Engineer: The target is a DUF2489 domain-containing protein from Bradyrhizobium: MSWNQSEVIAARQIIIGTAKGILSGSVSPVEGARAIARSSFKARLEDDPDILPFVGIASETESLPLGRERAHWQAQALADLQGKIDKSQAWALTVASTHCQSLVTRSGCLMRWPDG

The starting nanobody, numbered sequentially along its chain, is: DVQLVESGGGLVQPGGSLRLSCAASGFTGSIAFMSWFRQAPGKEREFIGAILGILDYAYYADSEKGRFTISRDNSKNTLYLQMNSLRPEDTAVYYCAADSDAGSSFFTPHFYWGQGTLVTVSS

The predicted pose of the binder on its target:
């Protein structure tokens, strides 16, 4: 496997692992969608119909402070946003769950070199 | 200068354990993902597992048998691979890799590799 193929396969492993995490509840749907969307170009899956919904989730929720950027927010501002954050996570799960399952089901195929 | 430096490789007997480290330095932004790969002589490079830096979530290749554990010390940007019950077929050069979130929110283009550390499992 070449270095380029290794990077494609690594990105696809990250996408599949993140999808499994969303389904199990170990990974928040919005943060998981951001990770999947972020990896999609390197994985050469940017146009895949099971990936595009995660790009949409990431785009619709990009203003929500869920990671290390929370440290730059005042505590009251974060508390005021919590209801919106909770609703966005619930919405993201309803959009994501079918596509997470499809990605997991397709995982064997996706781990072959991406010409096929 | 961005660097990933693996360490902890060496000669170990079958059934033994080894902990590899990967120290990341020179990153100006967050490290979004860190991964372990290995390449045995004459074989293709093989994905072992990764950790999602934002989520601190570890994911392993399906072929991994639960003998390996990935962890990360976020305060030091250091990735670990704990390998137990080692076998001669685990002999390989072990590489770490990182995908940096170098700036804004999506689509980080930079994937960095370490130099590798050799693990030899032999009697």
């Amino acid at each position: 496997m070449s270095w380029n193929q290794s990077e494609v396969i690594a990105a696809r492993q990250i996408i599949i692992g993140t999808a499994k995490g969303i389904l199990s509840g170990s990974v928040s749907p919005v943060e998981g969608a951001r990770a999947i969307a972020r990896s999609s170009f390197k994985a050469r899956l940017e146009d895949d119909p099971d990936i595009l919904p995660f790009v949409g989730i990431a785009s619709e929720t990009e203003s929500l402070p869920l990671g290390r950027e929370r440290a730059h927010w005042q505590a009251q501002a974060l508390a005021d946003l919590q209801g919106k954050i909770d609703k966005s996570q619930a919405w993201a799960l309803t959009v994501a769950s079918t596509h997470c399952q499809s990605l997991v089901t397709r995982s064997g195929c996706l781990m072959r070199w991406p010409d096929g | 200068d961005v660097q990933l430096v693996e360490s902890g490789g060496g000669l170990v007997q079958p059934g033994g354990s080894l902990r590899l480290s990967c120290a990341a330095s020179g990153f100006t932004g967050s490290i979004a993902f860190m991964s372990w790969f290995r390449q045995a002589p004459g074989k293709e490079r093989e994905f072992i597992g990764a950790i999602l830096g934002i989520l601190d979530y570890a994911y392993y290749a399906d072929s991994e048998k639960g003998r390996f554990t990935i962890s990360r010390d976020n305060s030091k940007n250091t990735l670990y691979l704990q390998m137990n019950s080692l076998r001669p077929e685990d002999t390989a050069v072990y590489y770490c890799a990182a995908d940096s979130d170098a700036g804004s929110s999506f689509f980080t283009p930079h994937f960095y590799w370490g130099q590798g550390t050799l693990v030899t499992v032999s009697s």

Analyst: All structures and outcomes here are computed predictions, with no binding measurements behind them.

Engineer: What does p.Asp101Gln do in the nanobody's CDR3?

Analyst: The start has no reliable pose, so Asp101 has no assignable contacts. The mutant is predicted to bind worse. Its placement is also uncertain, leaving the drop unexplained, and the start remains the current lead.

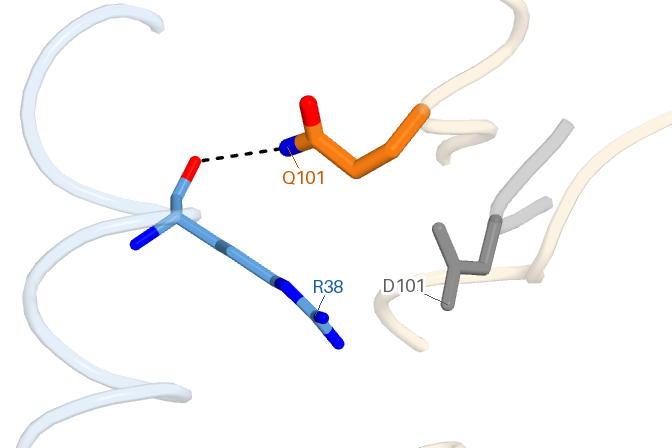
Mutation p.Asp101Gln near target Arg38, with the old side chain gray, the new one orange and the target blue. Here and below, any dashes link polar atoms that lie close in one sampled model; only those that persist from model to model count as bonds in the text.

Engineer: And p.Asp101Leu, at the same unplaced aspartate?

Analyst: It is inferior by the score and is dropped. Again, no dependable pose offers a reason.

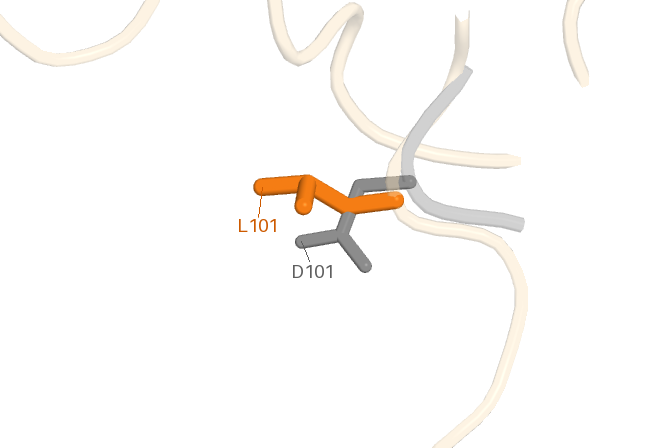
Mutation p.Asp101Leu, with the old binder laid onto the new pose.

Engineer: What about p.Ala32His in CDR1, where alanine has no defined partners?

Analyst: Predicted binding is far stronger, and this becomes the current lead. A credible pose appears, with His32 resting against target Arg38 and hydrogen-bonding to target Ser39. The imidazole probably supplies reach and polarity that a methyl group lacks.

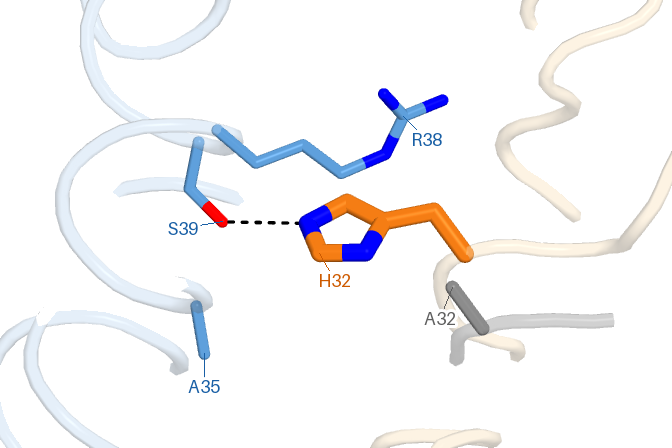
Mutation p.Ala32His beside target Ala35, Arg38 and Ser39.

Engineer: How does p.Phe111Ile fare in CDR3?

Analyst: Phe111 lies against target Glu7, on a helix. The design is predicted to bind far worse and is discarded. Its pose becomes uncertain, suggesting that a branched hydrophobic group cannot replace the flat ring.

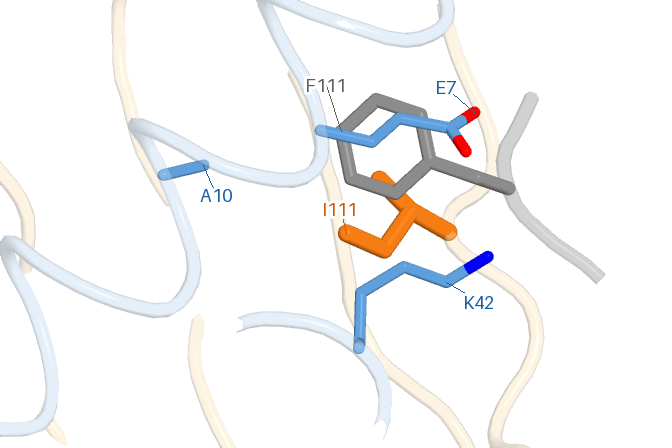
Mutation p.Phe111Ile with target Glu7, Ala10 and Lys42.

Engineer: And p.Leu55Tyr together with p.Phe111His?

Analyst: Leu55 in CDR2 touches target Glu31, and Phe111 touches target Glu7. The pair is predicted to be strongly deleterious, so neither is kept. No reliable pose remains, and their effects cannot be separated.

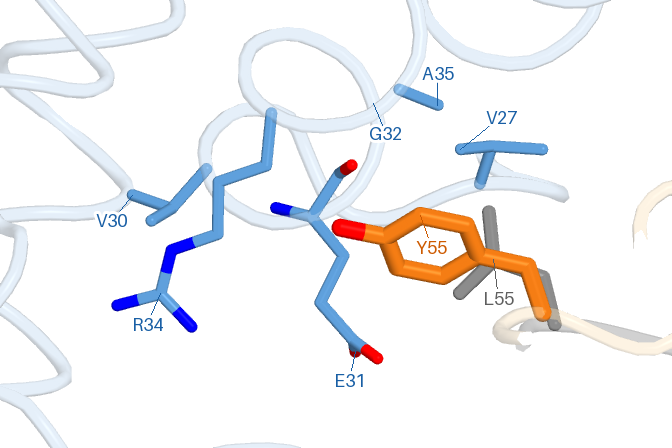
Mutation p.Leu55Tyr laid onto the earlier pose, near target Val27, Glu31 and Arg34.

Engineer: What if p.Phe111Arg replaces the ring beside target Glu7?

Analyst: Predicted binding is much weaker, and the current lead stands. Arginine could in principle pair with glutamate, but no trustworthy pose supports that here.

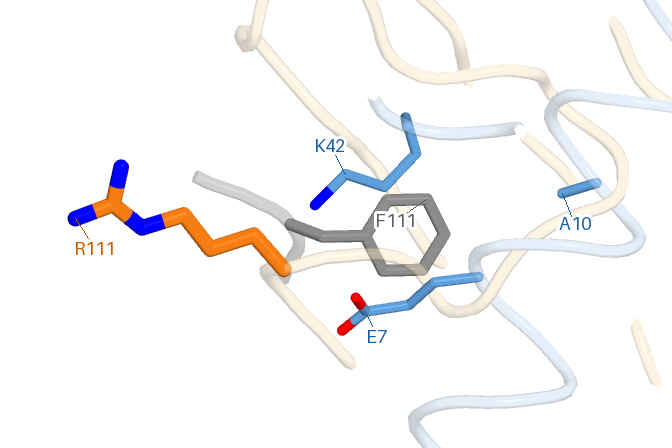
Mutation p.Phe111Arg laid onto the earlier pose, with target Glu7, Ala10 and Lys42.

Engineer: And p.Phe111Asn at that same contact?

Analyst: It is far inferior by the score, and docking is again unresolved. Phenylalanine stays; the site seems to prefer a nonpolar aromatic ring.

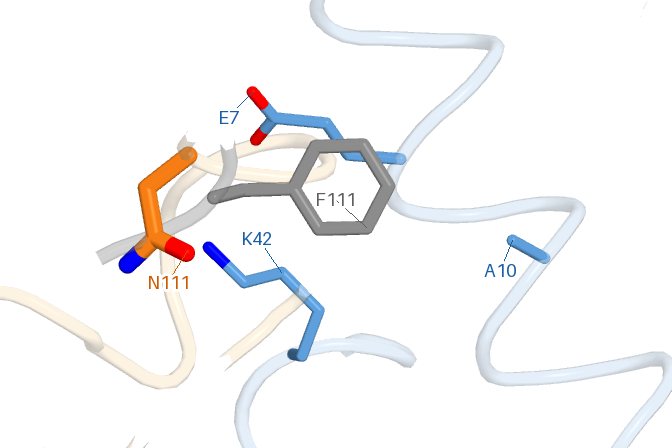
Mutation p.Phe111Asn laid onto the earlier pose, with target Glu7, Ala10 and Lys42.

Engineer: What happens with p.His32Asp?

Analyst: His32 contacts target Arg38 and Ser39. The mutant is predicted to bind worse, so histidine stays. Asp32 forms a salt bridge with target Arg38 but loses the Ser39 bond, while binder Arg45 loses hydrogen bonds to target Met1 and Ser6. The charge pair apparently cannot compensate.

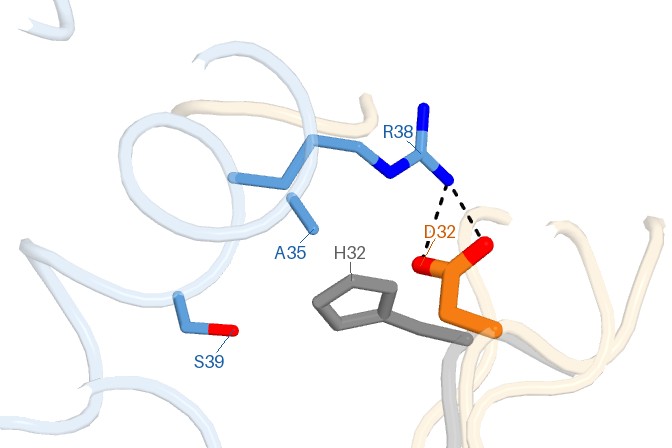
Mutation p.His32Asp beside target Ala35, Arg38 and Ser39.

Engineer: How about p.Phe107Gly in CDR3?

Analyst: Phe107 has no persistent target contact. The mutation is predicted to be neutral and is not carried forward. Glycine finds no partner either, and although contacts shift elsewhere, this ring seems dispensable.

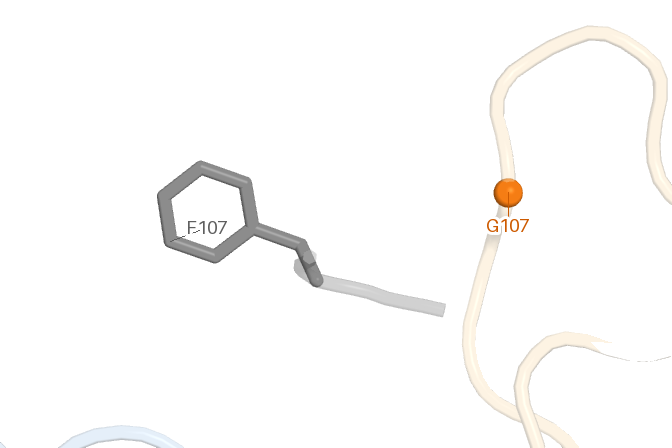
Mutation p.Phe107Gly, with the old binder laid onto the new pose.

Engineer: What of p.His32Trp with p.Asp101Gln?

Analyst: His32 meets target Arg38 and Ser39, and Asp101 forms a salt bridge with that arginine. Predicted binding is weaker, and both are dropped. Trp32 leans on target Ala35 and Arg38, while Gln101 hydrogen-bonds to the arginine. Losing the salt bridge or the serine bond could matter, but neither mutation is isolated in this background.

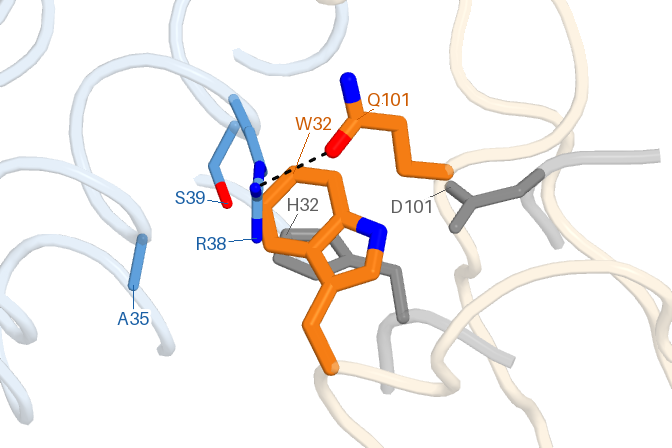
Mutations p.His32Trp and p.Asp101Gln with target Ala35, Arg38 and Ser39.

Engineer: And p.Ser30Asp in CDR1?

Analyst: Ser30 makes no lasting contact with the target. The design is predicted to bind better and becomes the current lead. Asp30 only grazes target Arg38 and Arg68, so attraction between opposite charges is a plausible reason. Binder His32 also gains contact with target Ala35, and binder Tyr57 with target Ser26.

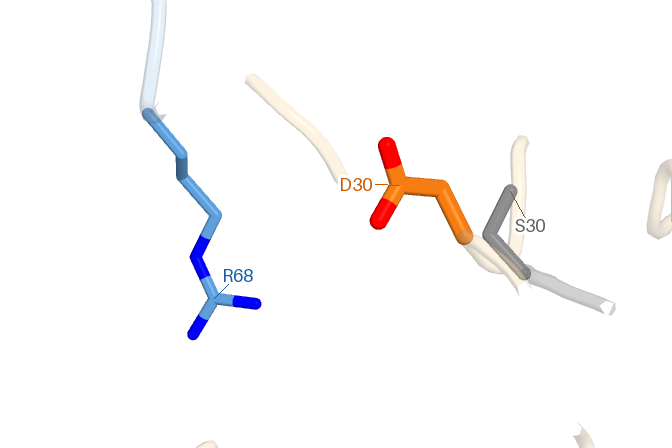
Mutation p.Ser30Asp near target Arg68.

Engineer: What does p.Phe33Leu do?

Analyst: Phe33 in CDR1 covers target Ala10, Ala11 and Ile14, a nonpolar helix face. Predicted binding is far weaker, so phenylalanine stays. Leucine reaches only Ile14, probably leaving the alanines poorly covered.

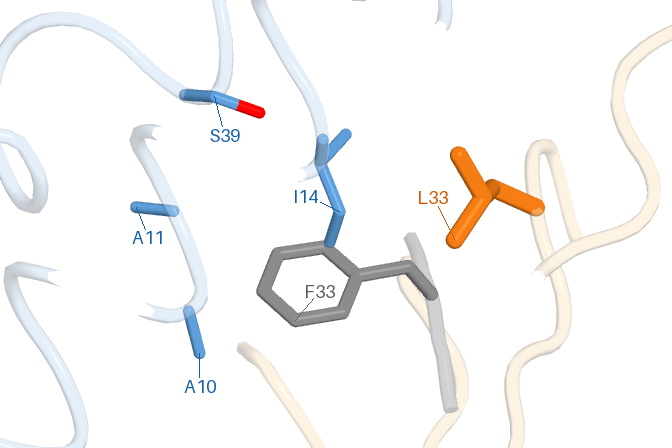
Mutation p.Phe33Leu with target Ala10, Ala11, Ile14 and Ser39.

Engineer: How does p.Phe111Arg fare with Asp30 present?

Analyst: Phe111 now sits against target Glu7, Ala10 and Lys42. The mutation is again predicted to be strongly deleterious and is rejected. The pose is unreliable, but a positive charge may suit that alanine and lysine poorly.

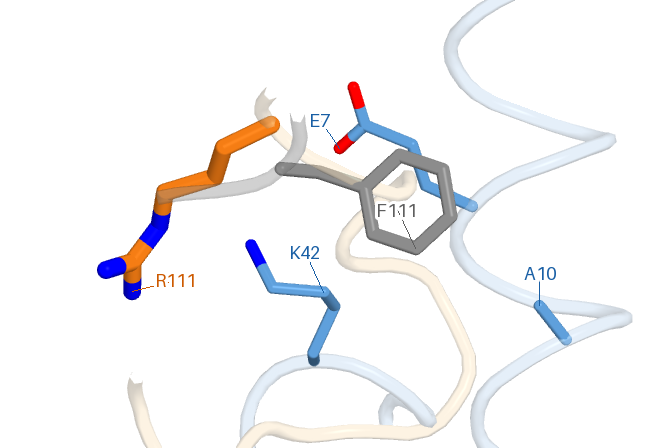
Mutation p.Phe111Arg overlaid on the earlier pose, beside target Glu7, Ala10 and Lys42.

Engineer: What about p.Tyr59Ile with p.Asp99Trp?

Analyst: Tyr59 in CDR2 hydrogen-bonds to target Gln13 and Lys20 and touches Gly17; Asp99 in CDR3 forms a salt bridge with target Lys42. The pair is superior by the score and joins the current lead. Ile59 settles against target Ile14 and Gly17, while Trp99 lies along target Lys42 and hydrogen-bonds to the Arg38 backbone. Nonpolar packing may outweigh the lost polar contacts, which include binder His32's bond to target Ser39 and binder Asp101's salt bridge. Neither mutation can be credited alone.

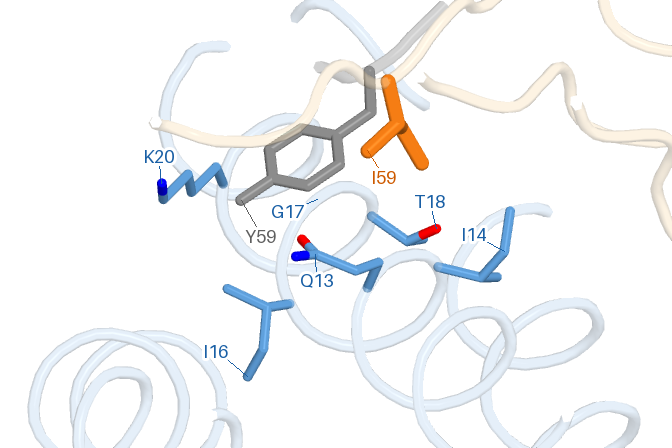
Mutation p.Tyr59Ile among target Gln13, Ile14, Gly17 and Lys20.

Engineer: And p.Trp99His, where tryptophan meets target Arg38 and Lys42?

Analyst: That is predicted to be beneficial, so His99 enters the current lead. It keeps the lysine contact and gives up the backbone bond. A smaller ring may fit more easily, though the contacts do not explain the gain.

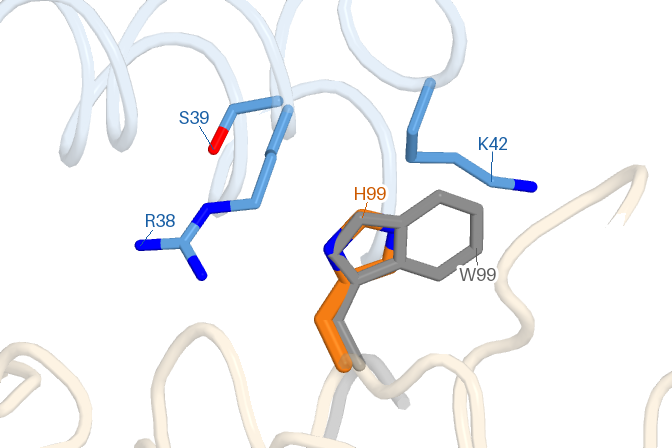
Mutation p.Trp99His with target Arg38, Ser39 and Lys42.

Engineer: What happens with p.Tyr57Thr in CDR2?

Analyst: Tyr57 hydrogen-bonds to the target backbone at Gly17 and Gly21, and rests on target Gly21, Ser26 and Val27. The design is predicted to bind far worse and is set aside. Threonine merely brushes Ser26 and Val27, and is presumably too short to bring its hydroxyl to the glycines.

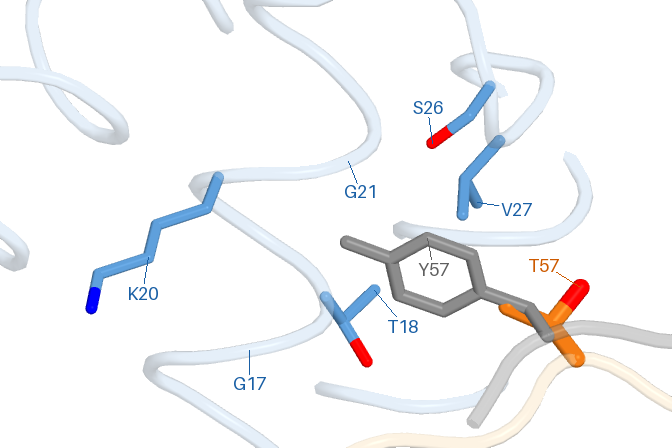
Mutation p.Tyr57Thr near target Gly17, Gly21, Ser26 and Val27.

Engineer: How about p.Phe33Ile with p.Ile54Lys?

Analyst: Phe33 spans target Ala10, Ala11 and Ile14, whereas Ile54 in CDR2 only skims target Glu31 and Arg68. The design is far inferior by the score, and neither mutation is kept. Ile33 retains only target Ile14, and Lys54 grazes target Arg68. Lost packing or charge repulsion could each contribute.

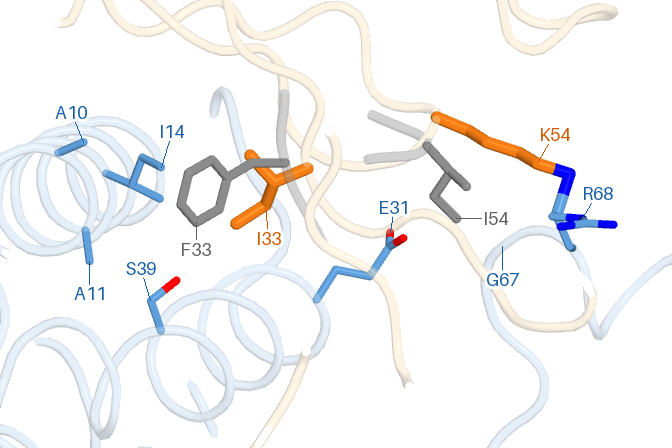
Mutations p.Phe33Ile and p.Ile54Lys with target Ala10, Ala11, Ile14, Glu31 and Arg68.

Engineer: And p.Phe33Tyr, on that same helix face?

Analyst: Predicted binding is weaker, leaving the current lead unchanged. Tyrosine touches only target Ile14; its hydroxyl may be awkward to accommodate on a nonpolar surface.

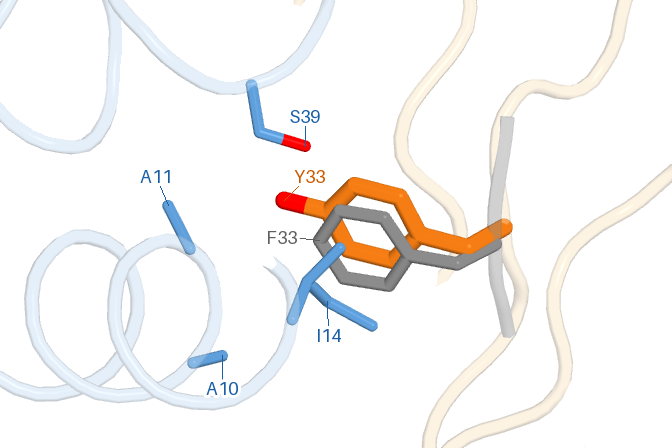
Mutation p.Phe33Tyr beside target Ala10, Ala11, Ile14 and Ser39.

Engineer: What does p.Phe33Trp do on that patch?

Analyst: It is predicted to bind worse and is not kept. Tryptophan contacts target Ala11 and Ile14 but misses Ala10, and binder Ala50, Leu52 and Tyr57 lose contacts. Its bulk probably disturbs the neighboring fit.

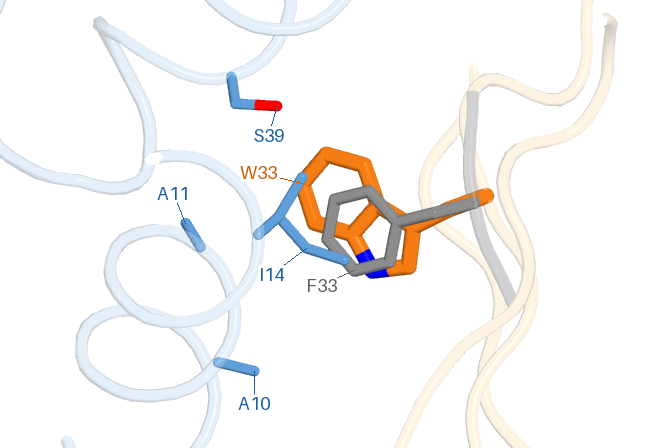
Mutation p.Phe33Trp near target Ala10, Ala11, Ile14 and Ser39.

Engineer: Which design is best overall?

Analyst: The one carrying p.Ser30Asp, p.Ala32His, p.Tyr59Ile and p.Asp99His has a confidently modelled interface and is predicted to bind far better than the start: DVQLVESGGGLVQPGGSLRLSCAASGFTGDIHFMSWFRQAPGKEREFIGAILGILDYAIYADSEKGRFTISRDNSKNTLYLQMNSLRPEDTAVYYCAAHSDAGSSFFTPHFYWGQGTLVTVSS

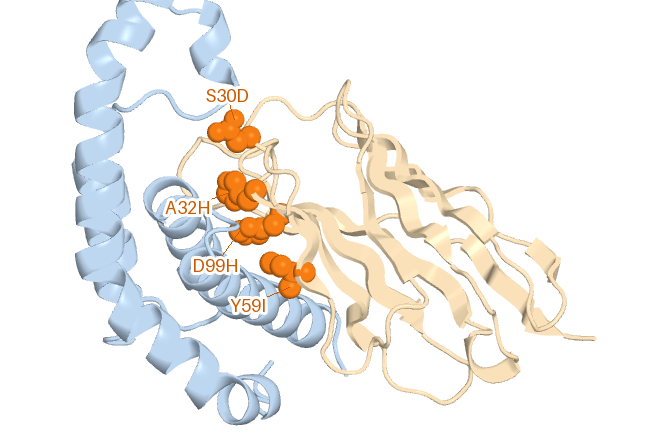
The final complex, with the target pale blue, the binder pale orange and side chains that differ from the start as orange spheres.

Engineer: What does this target want from a binder?

Analyst: The predictions favor closely fitted aromatic rings: Phe33 over target Ala10, Ala11 and Ile14; Phe111 against target Glu7, Ala10 and Lys42; and Tyr57 reaching the backbone of target Gly17 and Gly21. Binder framework residues, including Arg45 and Trp113, contact the target's N-terminal region, though no mutation probes them.

Near target Arg38, Lys42 and Arg68, the predictions favor histidines at binder positions 32 and 99 and a peripheral aspartate at 30. Nonpolar Ile59 appears to suit target Ile14, with support only from a paired mutation. They disfavor shrinking, enlarging or adding a hydroxyl to Phe33, shortening Tyr57, putting aliphatic or polar side chains at 111, and trading His32 for a salt bridge.